User: How can a nanobody grip a site where hydrophobic side chains and prolines lie among charged glutamates? My target is an alphaproteobacterial lipoyl-binding domain-containing protein.

Target: MSKIKAITIPKWGIEMKKGTIGNWLVGVGETISNGDEIVEIETDKITNCFEATSDGKLIKVIANEGEELPVGHLIGLMSDEVVDEVEIEAFISNFMPPTFD

Starting nanobody: QVQLQESGGGLVQPGGSLRLSCAASGDTSKILLVGWYRQSPGKQRELVATIYGGGNTFHVYSVKGRFTISRENAKNAWYLQMNSLKPEDTGVYYCHAAPLTSPNSWGQGTQVTVSS

Backbone model:
């Protein structure tokens, strides 16, 4: 299991195709507990919060507030371990973007 | 901190082509990914395409096959080649970079207008 977990635009419904970043509720370097609300995601129906499924810290914000991105697109990184720059770089370099075809 | 400057926008007829450029300066030692976004008045900035540090690319459905994001080797520059332009592609196009050790950065934007 990778040290780093991707935070991506969630799929909350079969017709959801994209979401807009509302507020990041956790800052970079701040501790996340399982069940914490991390970031607001605005859809055409509702605004809801992405909830953490594990403990860790937010280590990088990829998508900023106000950005609209498709489901599955990377928006941030978290980890429950200390990670160095080489590990972050490798994770991003190997990240497989979503396909829509 | 990374500074980004877009260029290459303009007025073009439907079916035409433009190439947008994004030049980075400042602390450019490692950039994890770059994205092109676009924004029409009154709307959110929407992603158009992303290129990751490993070279993988992503294009949103509405531009796939028409637009190509790319990176200039040996320089801190990225491009968006836009072919078969449509009126719905009109907007301000922004470059966005996520550096490894610096805050994320936006360019100032370049206007693209596709009109008969």
């Amino acid at each position: 299991m990778s040290k780093i977990k991707a935070i991506t635009i969630p799929k909350w419904g079969i017709e959801m195709k994209k979401g807009t970043i509302g507020n990041w509720l956790v800052g970079v370097g701040e501790t996340i507990s399982n069940g914490d609300e991390i970031v607001e995601i605005e859809t055409d129906k509702i605004t809801n919060c992405f909830e953490a499924t594990s403990d860790g810290k937010l280590i990088k914000v990829i998508a900023n507030e106000g950005e609209e991105l498709p489901v599955g697109h990377l928006i941030g990184l978290m980890s429950d371990e200390v990670v160095d720059e080489v590990e972050i770089e490798a994770f991003i370099s190997n990240f497989m973007p979503p396909t829509f075809d | 901190q990374v500074q980004l400057q877009e260029s290459g926008g303009g007025l073009v007829q439907p079916g035409g082509s433009l190439r947008l450029s994004c030049a980075a300066s400042g602390d450019t030692s490692k950039i994890l990914l770059v994205g092109w976004y676009r924004q029409s008045p009154g709307k959110q900035r929407e992603l158009v395409a992303t290129i990751y540090g490993g070279g993988n690319t992503f294009h949103v459905y509405s531009v796939k096959g028409r637009f190509t994001i790319s990176r200039e080797n040996a320089k801190n520059a990225w491009y968006l080649q836009m072919n078969s332009l449509k009126p719905e592609d009109t907007g301000v196009y922004y470059c966005h970079a996520a550096p490894l050790t610096s805050p994320n950065s936006w360019g100032q934007g370049t206007q693209v207008t596709v009109s008969s």

Advisor: It has to cover nonpolar surface on a helix and nearby loops while satisfying the polar groups it buries. Nothing here is measured in a lab: structures and outcomes alike are computed predictions. Numbering runs sequentially along each chain, not by an antibody scheme. Each variant is built on and compared with the template, the best design so far.

User: Is L33F/A98F likely to gain or lose affinity?

Advisor: Likely neither, so the template stays. Phe33 keeps leucine's contact with target Ile62 and adds Ile92, while Phe98 rests against Ile62, which alanine only grazes. Losses elsewhere, including binder Arg45's backbone hydrogen bond to target Glu68, may offset this.

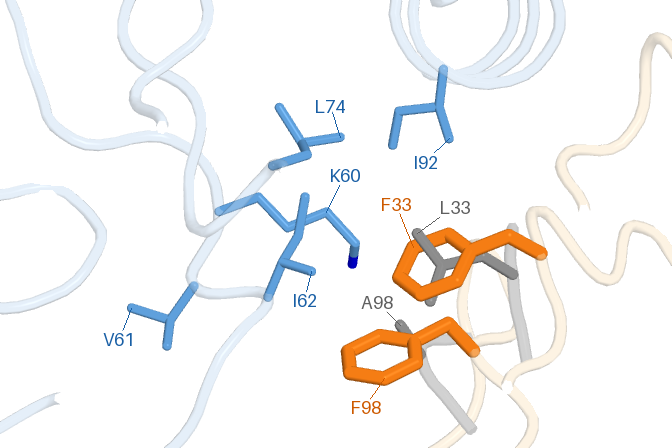
L33F/A98F near target Ile62 and Ile92, with old side chains gray, new ones orange and target residues blue. Only one of the repeated predictions is pictured each time, with dashes for its possible hydrogen bonds; the text counts only contacts that most of the models share.

User: If the binder carried F58I/A98F, would binding get stronger?

Advisor: Yes, much stronger in the prediction, and this becomes the template. Ile58 keeps target Pro70, His73 and Pro97, trading Pro98 for Gly72. Phe98 meets target Lys60 and Ile62, and binder Tyr52 gains a hydrogen bond to target Leu74's backbone. Isoleucine may fit these loops better, though neither substitution is tested alone.

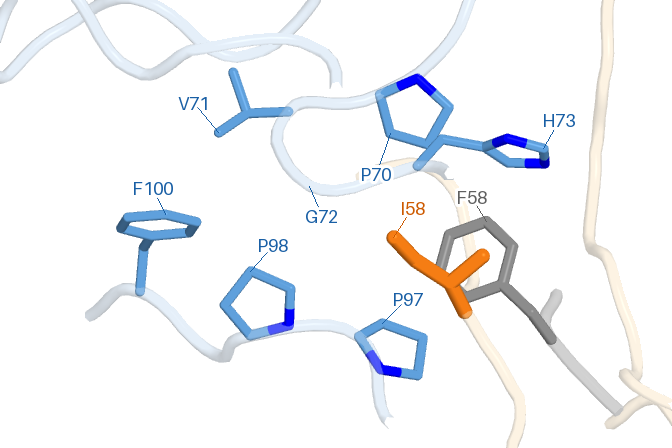
F58I beside target Pro70, Gly72, His73 and Pro97.

User: I only have budget for improvements. Does L32I/Y52F qualify?

Advisor: It doesn't; predicted binding goes down. Ile32 retains target Glu89 and Ile92, but Phe52 lacks the hydroxyl that bonds to target Leu74, a plausible cause. Binder Lys30 also loses its salt bridge to Glu89.

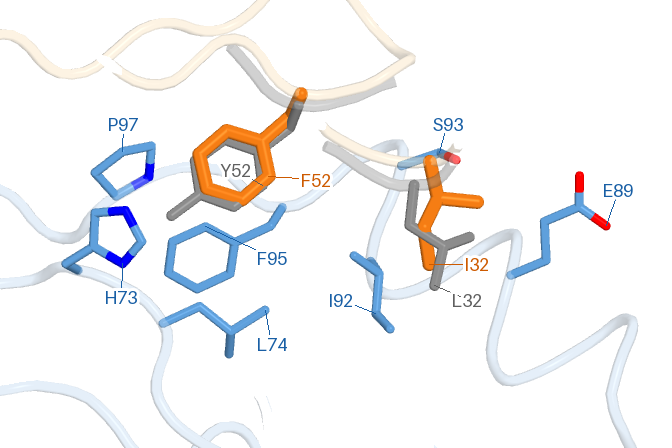
L32I/Y52F near target Leu74, Glu89, Ile92 and Phe95.

User: Does L32I/G54N improve or worsen binding?

Advisor: It is predicted to worsen it greatly. No reliable pose emerges, so the new contacts are unknown. The template's Gly54 bonds backbone to backbone with target Ser93, perhaps in a geometry that favors glycine.

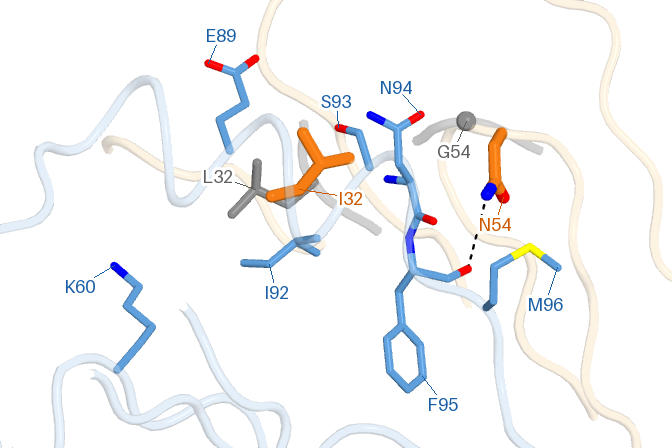
L32I/G54N with target Glu89, Ile92 and Ser93.

User: Is it correct that K30R outperforms the template?

Advisor: No, predicted performance is on par, so lysine stays. Arginine forms salt bridges with target Glu85 and Glu89, where lysine reaches only Glu89. Competition from water may make the extra pair worth little.

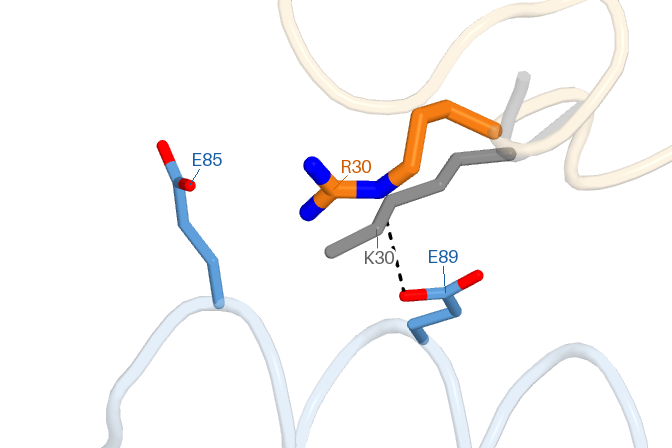
K30R beside target Glu85 and Glu89.

User: Assess whether T28V/L33F is likely to gain or lose affinity.

Advisor: Likely to gain, and both substitutions carry forward. Phe33 settles against target Ile62 and Ile92, which leucine only brushes in this template. Fuller hydrophobic coverage probably helps. Residue 28 has no steady contact either way, but could contribute indirectly.

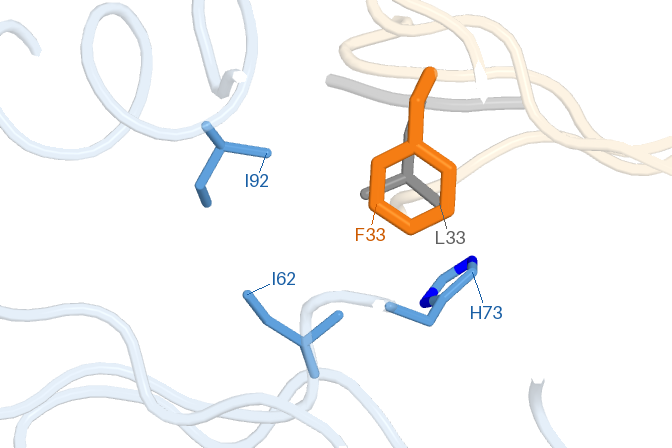
L33F near target Ile62, His73 and Ile92.

User: Would T50V make binding stronger?

Advisor: No, it is expected to weaken sharply, with no dependable pose. Valine is about threonine's size but cannot make its hydrogen bond to target His73, suggesting that the hydroxyl matters.

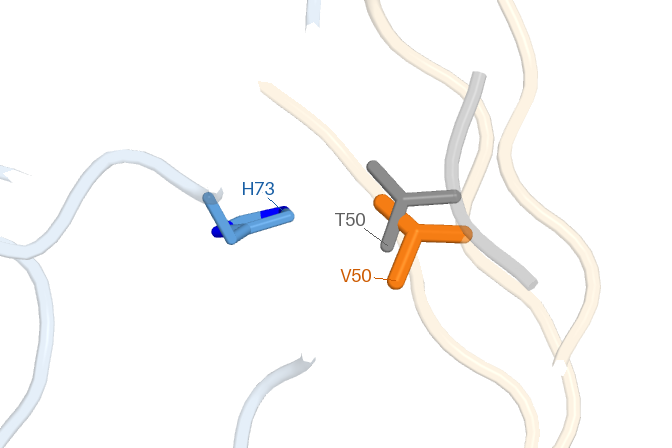
T50V beside target His73.

User: Does Y52A earn a place in my budget?

Advisor: It doesn't; predicted binding falls steeply. Tyr52 bonds to the target's Leu74 backbone and lies against Leu74, Phe95 and Pro97. Alanine keeps none of this and the pose shifts, so tyrosine appears to be an anchor.

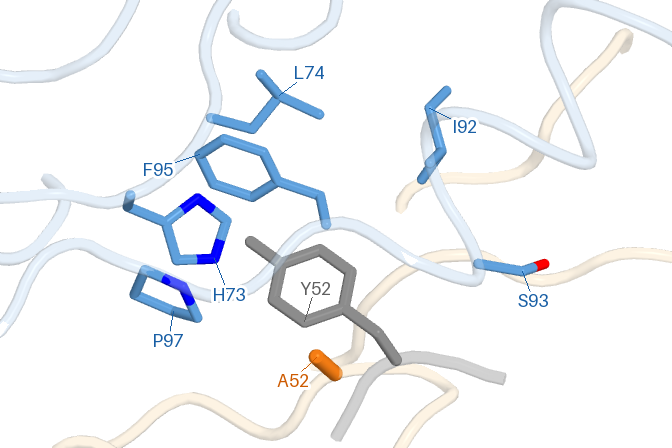
Y52A near target Leu74, Phe95 and Pro97.

User: Can you tell me whether K30R/T50V improves or worsens binding?

Advisor: It worsens predicted binding severely, leaving no trustworthy pose. Lys30 has no steady contact in this template, whereas Thr50 bonds to target His73. The single substitutions point to T50V as the cause.

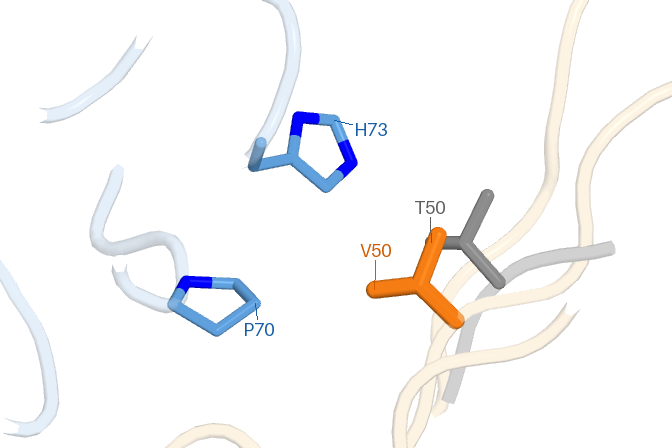
T50V with target Pro70 and His73.

User: Is it fair to say G53L/F98W beats the template?

Advisor: No, it is predicted to underperform badly. Trp98 keeps target Ile62 and adds Leu69 and a hydrogen bond to Glu67. However, the pose shifts, and binder positions 53 and 54 lose their backbone bonds to target Ser93. Either larger side chain might force that shift.

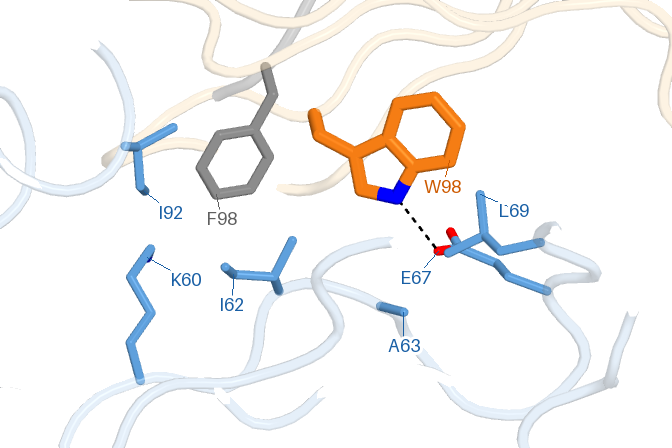
F98W near target Ile62, Glu67 and Leu69.

User: Should I expect L32I/I58L to gain or lose affinity?

Advisor: Expect a large loss. Ile32 adds contact with target Ser93, but Leu58 gives up target Gly72, and binder Tyr52 loses its bond to Leu74. Since both substitutions swap isomers, side-chain branching seems to matter.

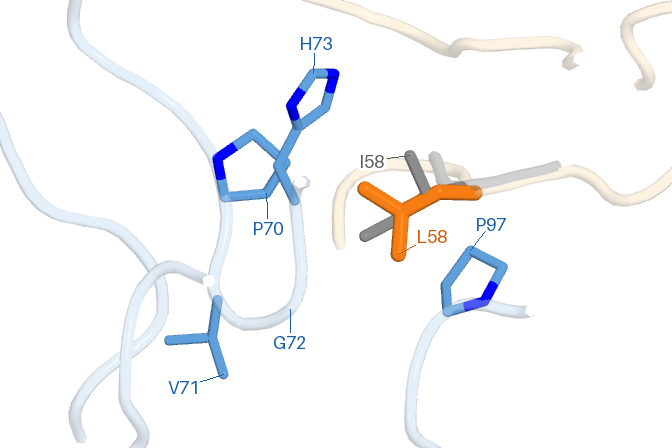
I58L beside target Pro70, Gly72, His73 and Pro97.

User: With L32D/Y52K, would binding get stronger?

Advisor: No, modelled binding weakens drastically, and the pose is uncertain. Charges replace side chains that cover target Ile92, Leu74 and Phe95, probably a poor match, and Asp32 could also repel target Glu89.

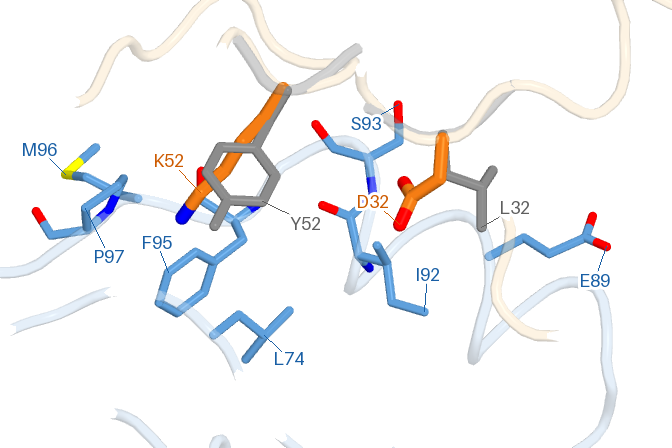
L32D/Y52K laid onto the template's pose, near target Leu74, Glu89, Ile92 and Phe95.

User: Does L32M qualify as an improvement worth funding?

Advisor: It doesn't; predicted binding is flat. Methionine touches target Glu89 and Ile92 just as leucine does, suggesting some tolerance for another nonpolar chain here.

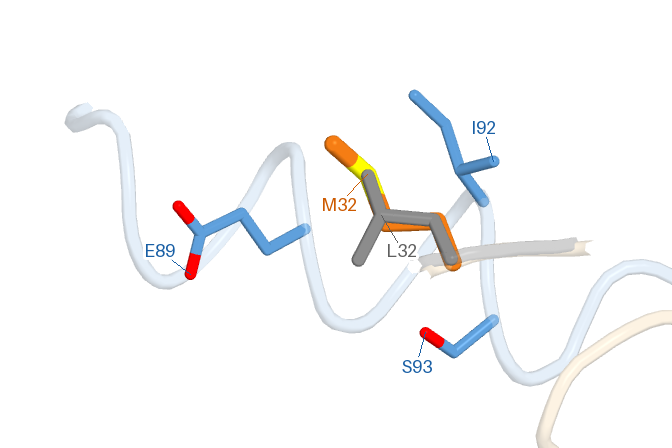
L32M beside target Glu89, Ile92 and Ser93.

User: Does I58F/F98V help or hurt binding?

Advisor: It hurts greatly in the prediction. Phe58 loses target Gly72 and His73, and Val98, probably too short, loses target Ile62. Binder Tyr52's bond to Leu74 disappears too. Either substitution could be responsible.

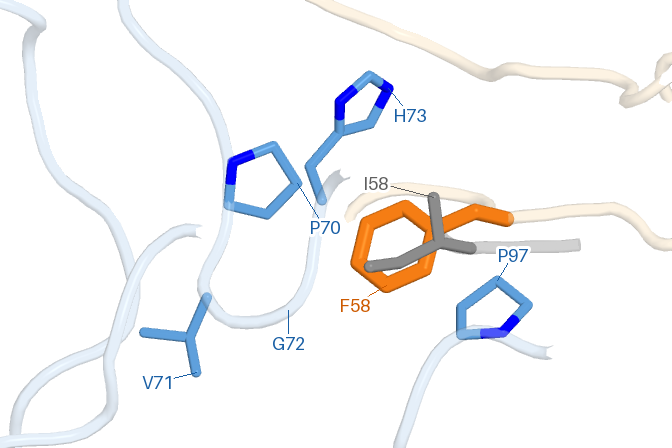
I58F near target Pro70, Gly72, His73 and Pro97.

User: Is it correct that P99I outperforms the template?

Advisor: Yes, it is predicted to, and it becomes the template. Neither side chain steadily touches the target, so contacts don't explain the gain. Removing proline's backbone constraint may let the binder's CDR3 loop settle better.

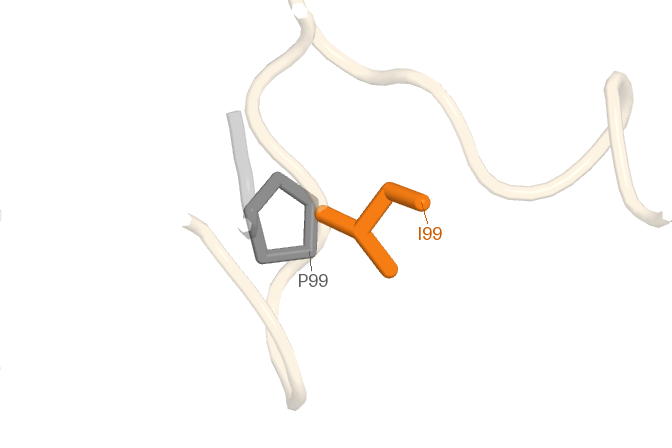
P99I, with no target residue close enough to draw.

User: Is F33V/I58S likely to gain or lose affinity?

Advisor: Likely to lose a great deal. Val33 leaves target Ile62 and scarcely reaches Ile92, while Ser58 retains only target Pro97. Binder Thr50 and Tyr52 lose their hydrogen bonds, suggesting that the surrounding packing holds them in place.

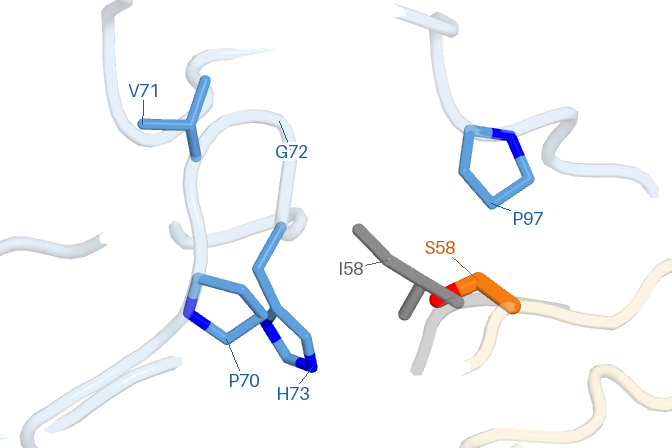
I58S beside target Pro70, Gly72, His73 and Pro97.

User: Would G54S/I58F strengthen binding?

Advisor: No, computed binding is far weaker. Ser54 keeps glycine's bond to target Ser93, adds another and touches Asn94. Yet Phe58 loses target His73, and binder Tyr52 loses both its bond and its packing with target Leu74, which may outweigh those gains.

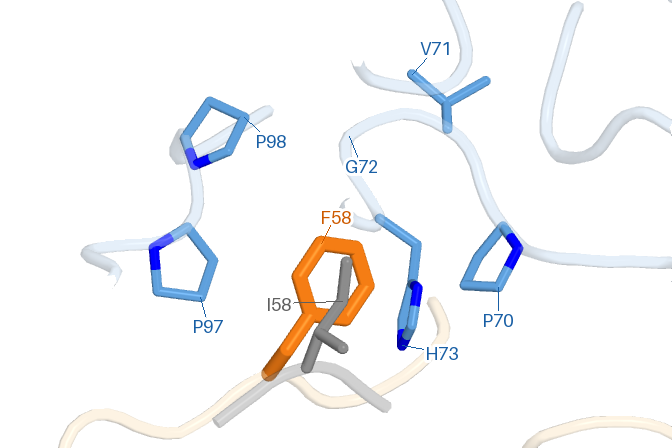
I58F near target Pro70, Val71, Gly72 and His73.

User: Does F33L/T50L qualify for my budget?

Advisor: It doesn't; predicted binding drops sharply. Leu33 loses the ring's contacts with target Ile62 and Ile92. Leu50 touches target His73 but cannot replace threonine's hydrogen bond. Both losses plausibly contribute.

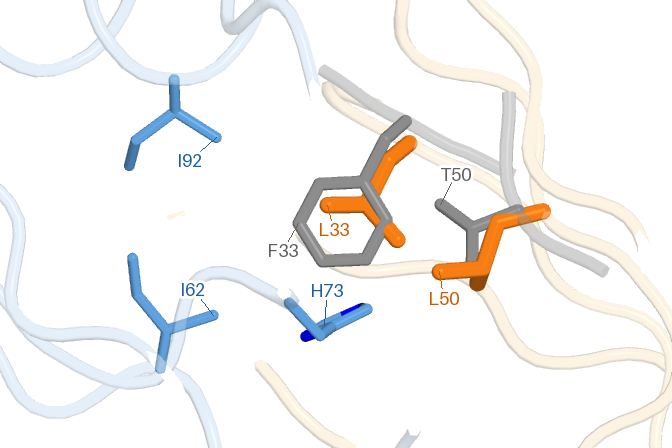
F33L/T50L with target Ile62, His73 and Ile92.

User: Which design comes out best, and what does this target want?

Advisor: T28V/L33F/F58I/A98F/P99I has a confidently modelled interface and is predicted to bind far better than the start.

Final nanobody: QVQLQESGGGLVQPGGSLRLSCAASGDVSKILFVGWYRQSPGKQRELVATIYGGGNTIHVYSVKGRFTISRENAKNAWYLQMNSLKPEDTGVYYCHAFILTSPNSWGQGTQVTVSS

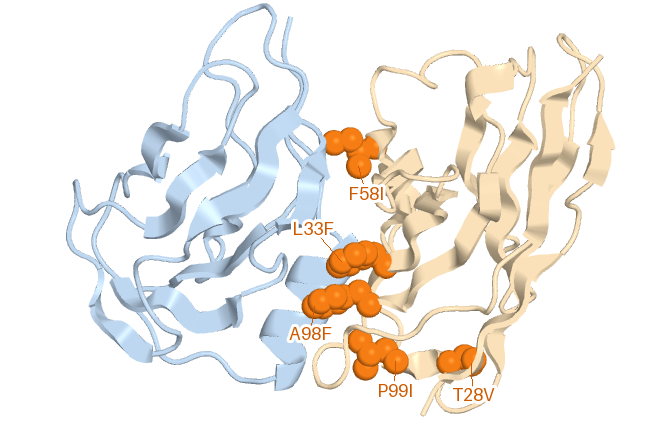
The final complex, with the target pale blue, the binder pale orange and substituted side chains as orange spheres.

The predictions favor hydrophobic packing around a few well-placed hydrogen bonds. On the binder, aromatic Phe33 and Phe98 cover target Ile62, and leucine or methionine at 32 joins Phe33 against target Ile92. Binder Leu100, never varied, lies along the target's helix. At binder position 58, only isoleucine among the side chains tried touches both Gly72 and His73 of the target. Isoleucine is also preferred to proline at 99, without steady contact.

For polar contacts, they favor the hydroxyls of Thr50 and Tyr52, directed at target His73 and the Leu74 backbone, and glycines at 53 and 54 beside target Ser93. They argue against removing those hydroxyls, and disfavor variants that shrink the hydrophobic side chains, put charges against the nonpolar patch or enlarge the glycines, even when new contacts appear.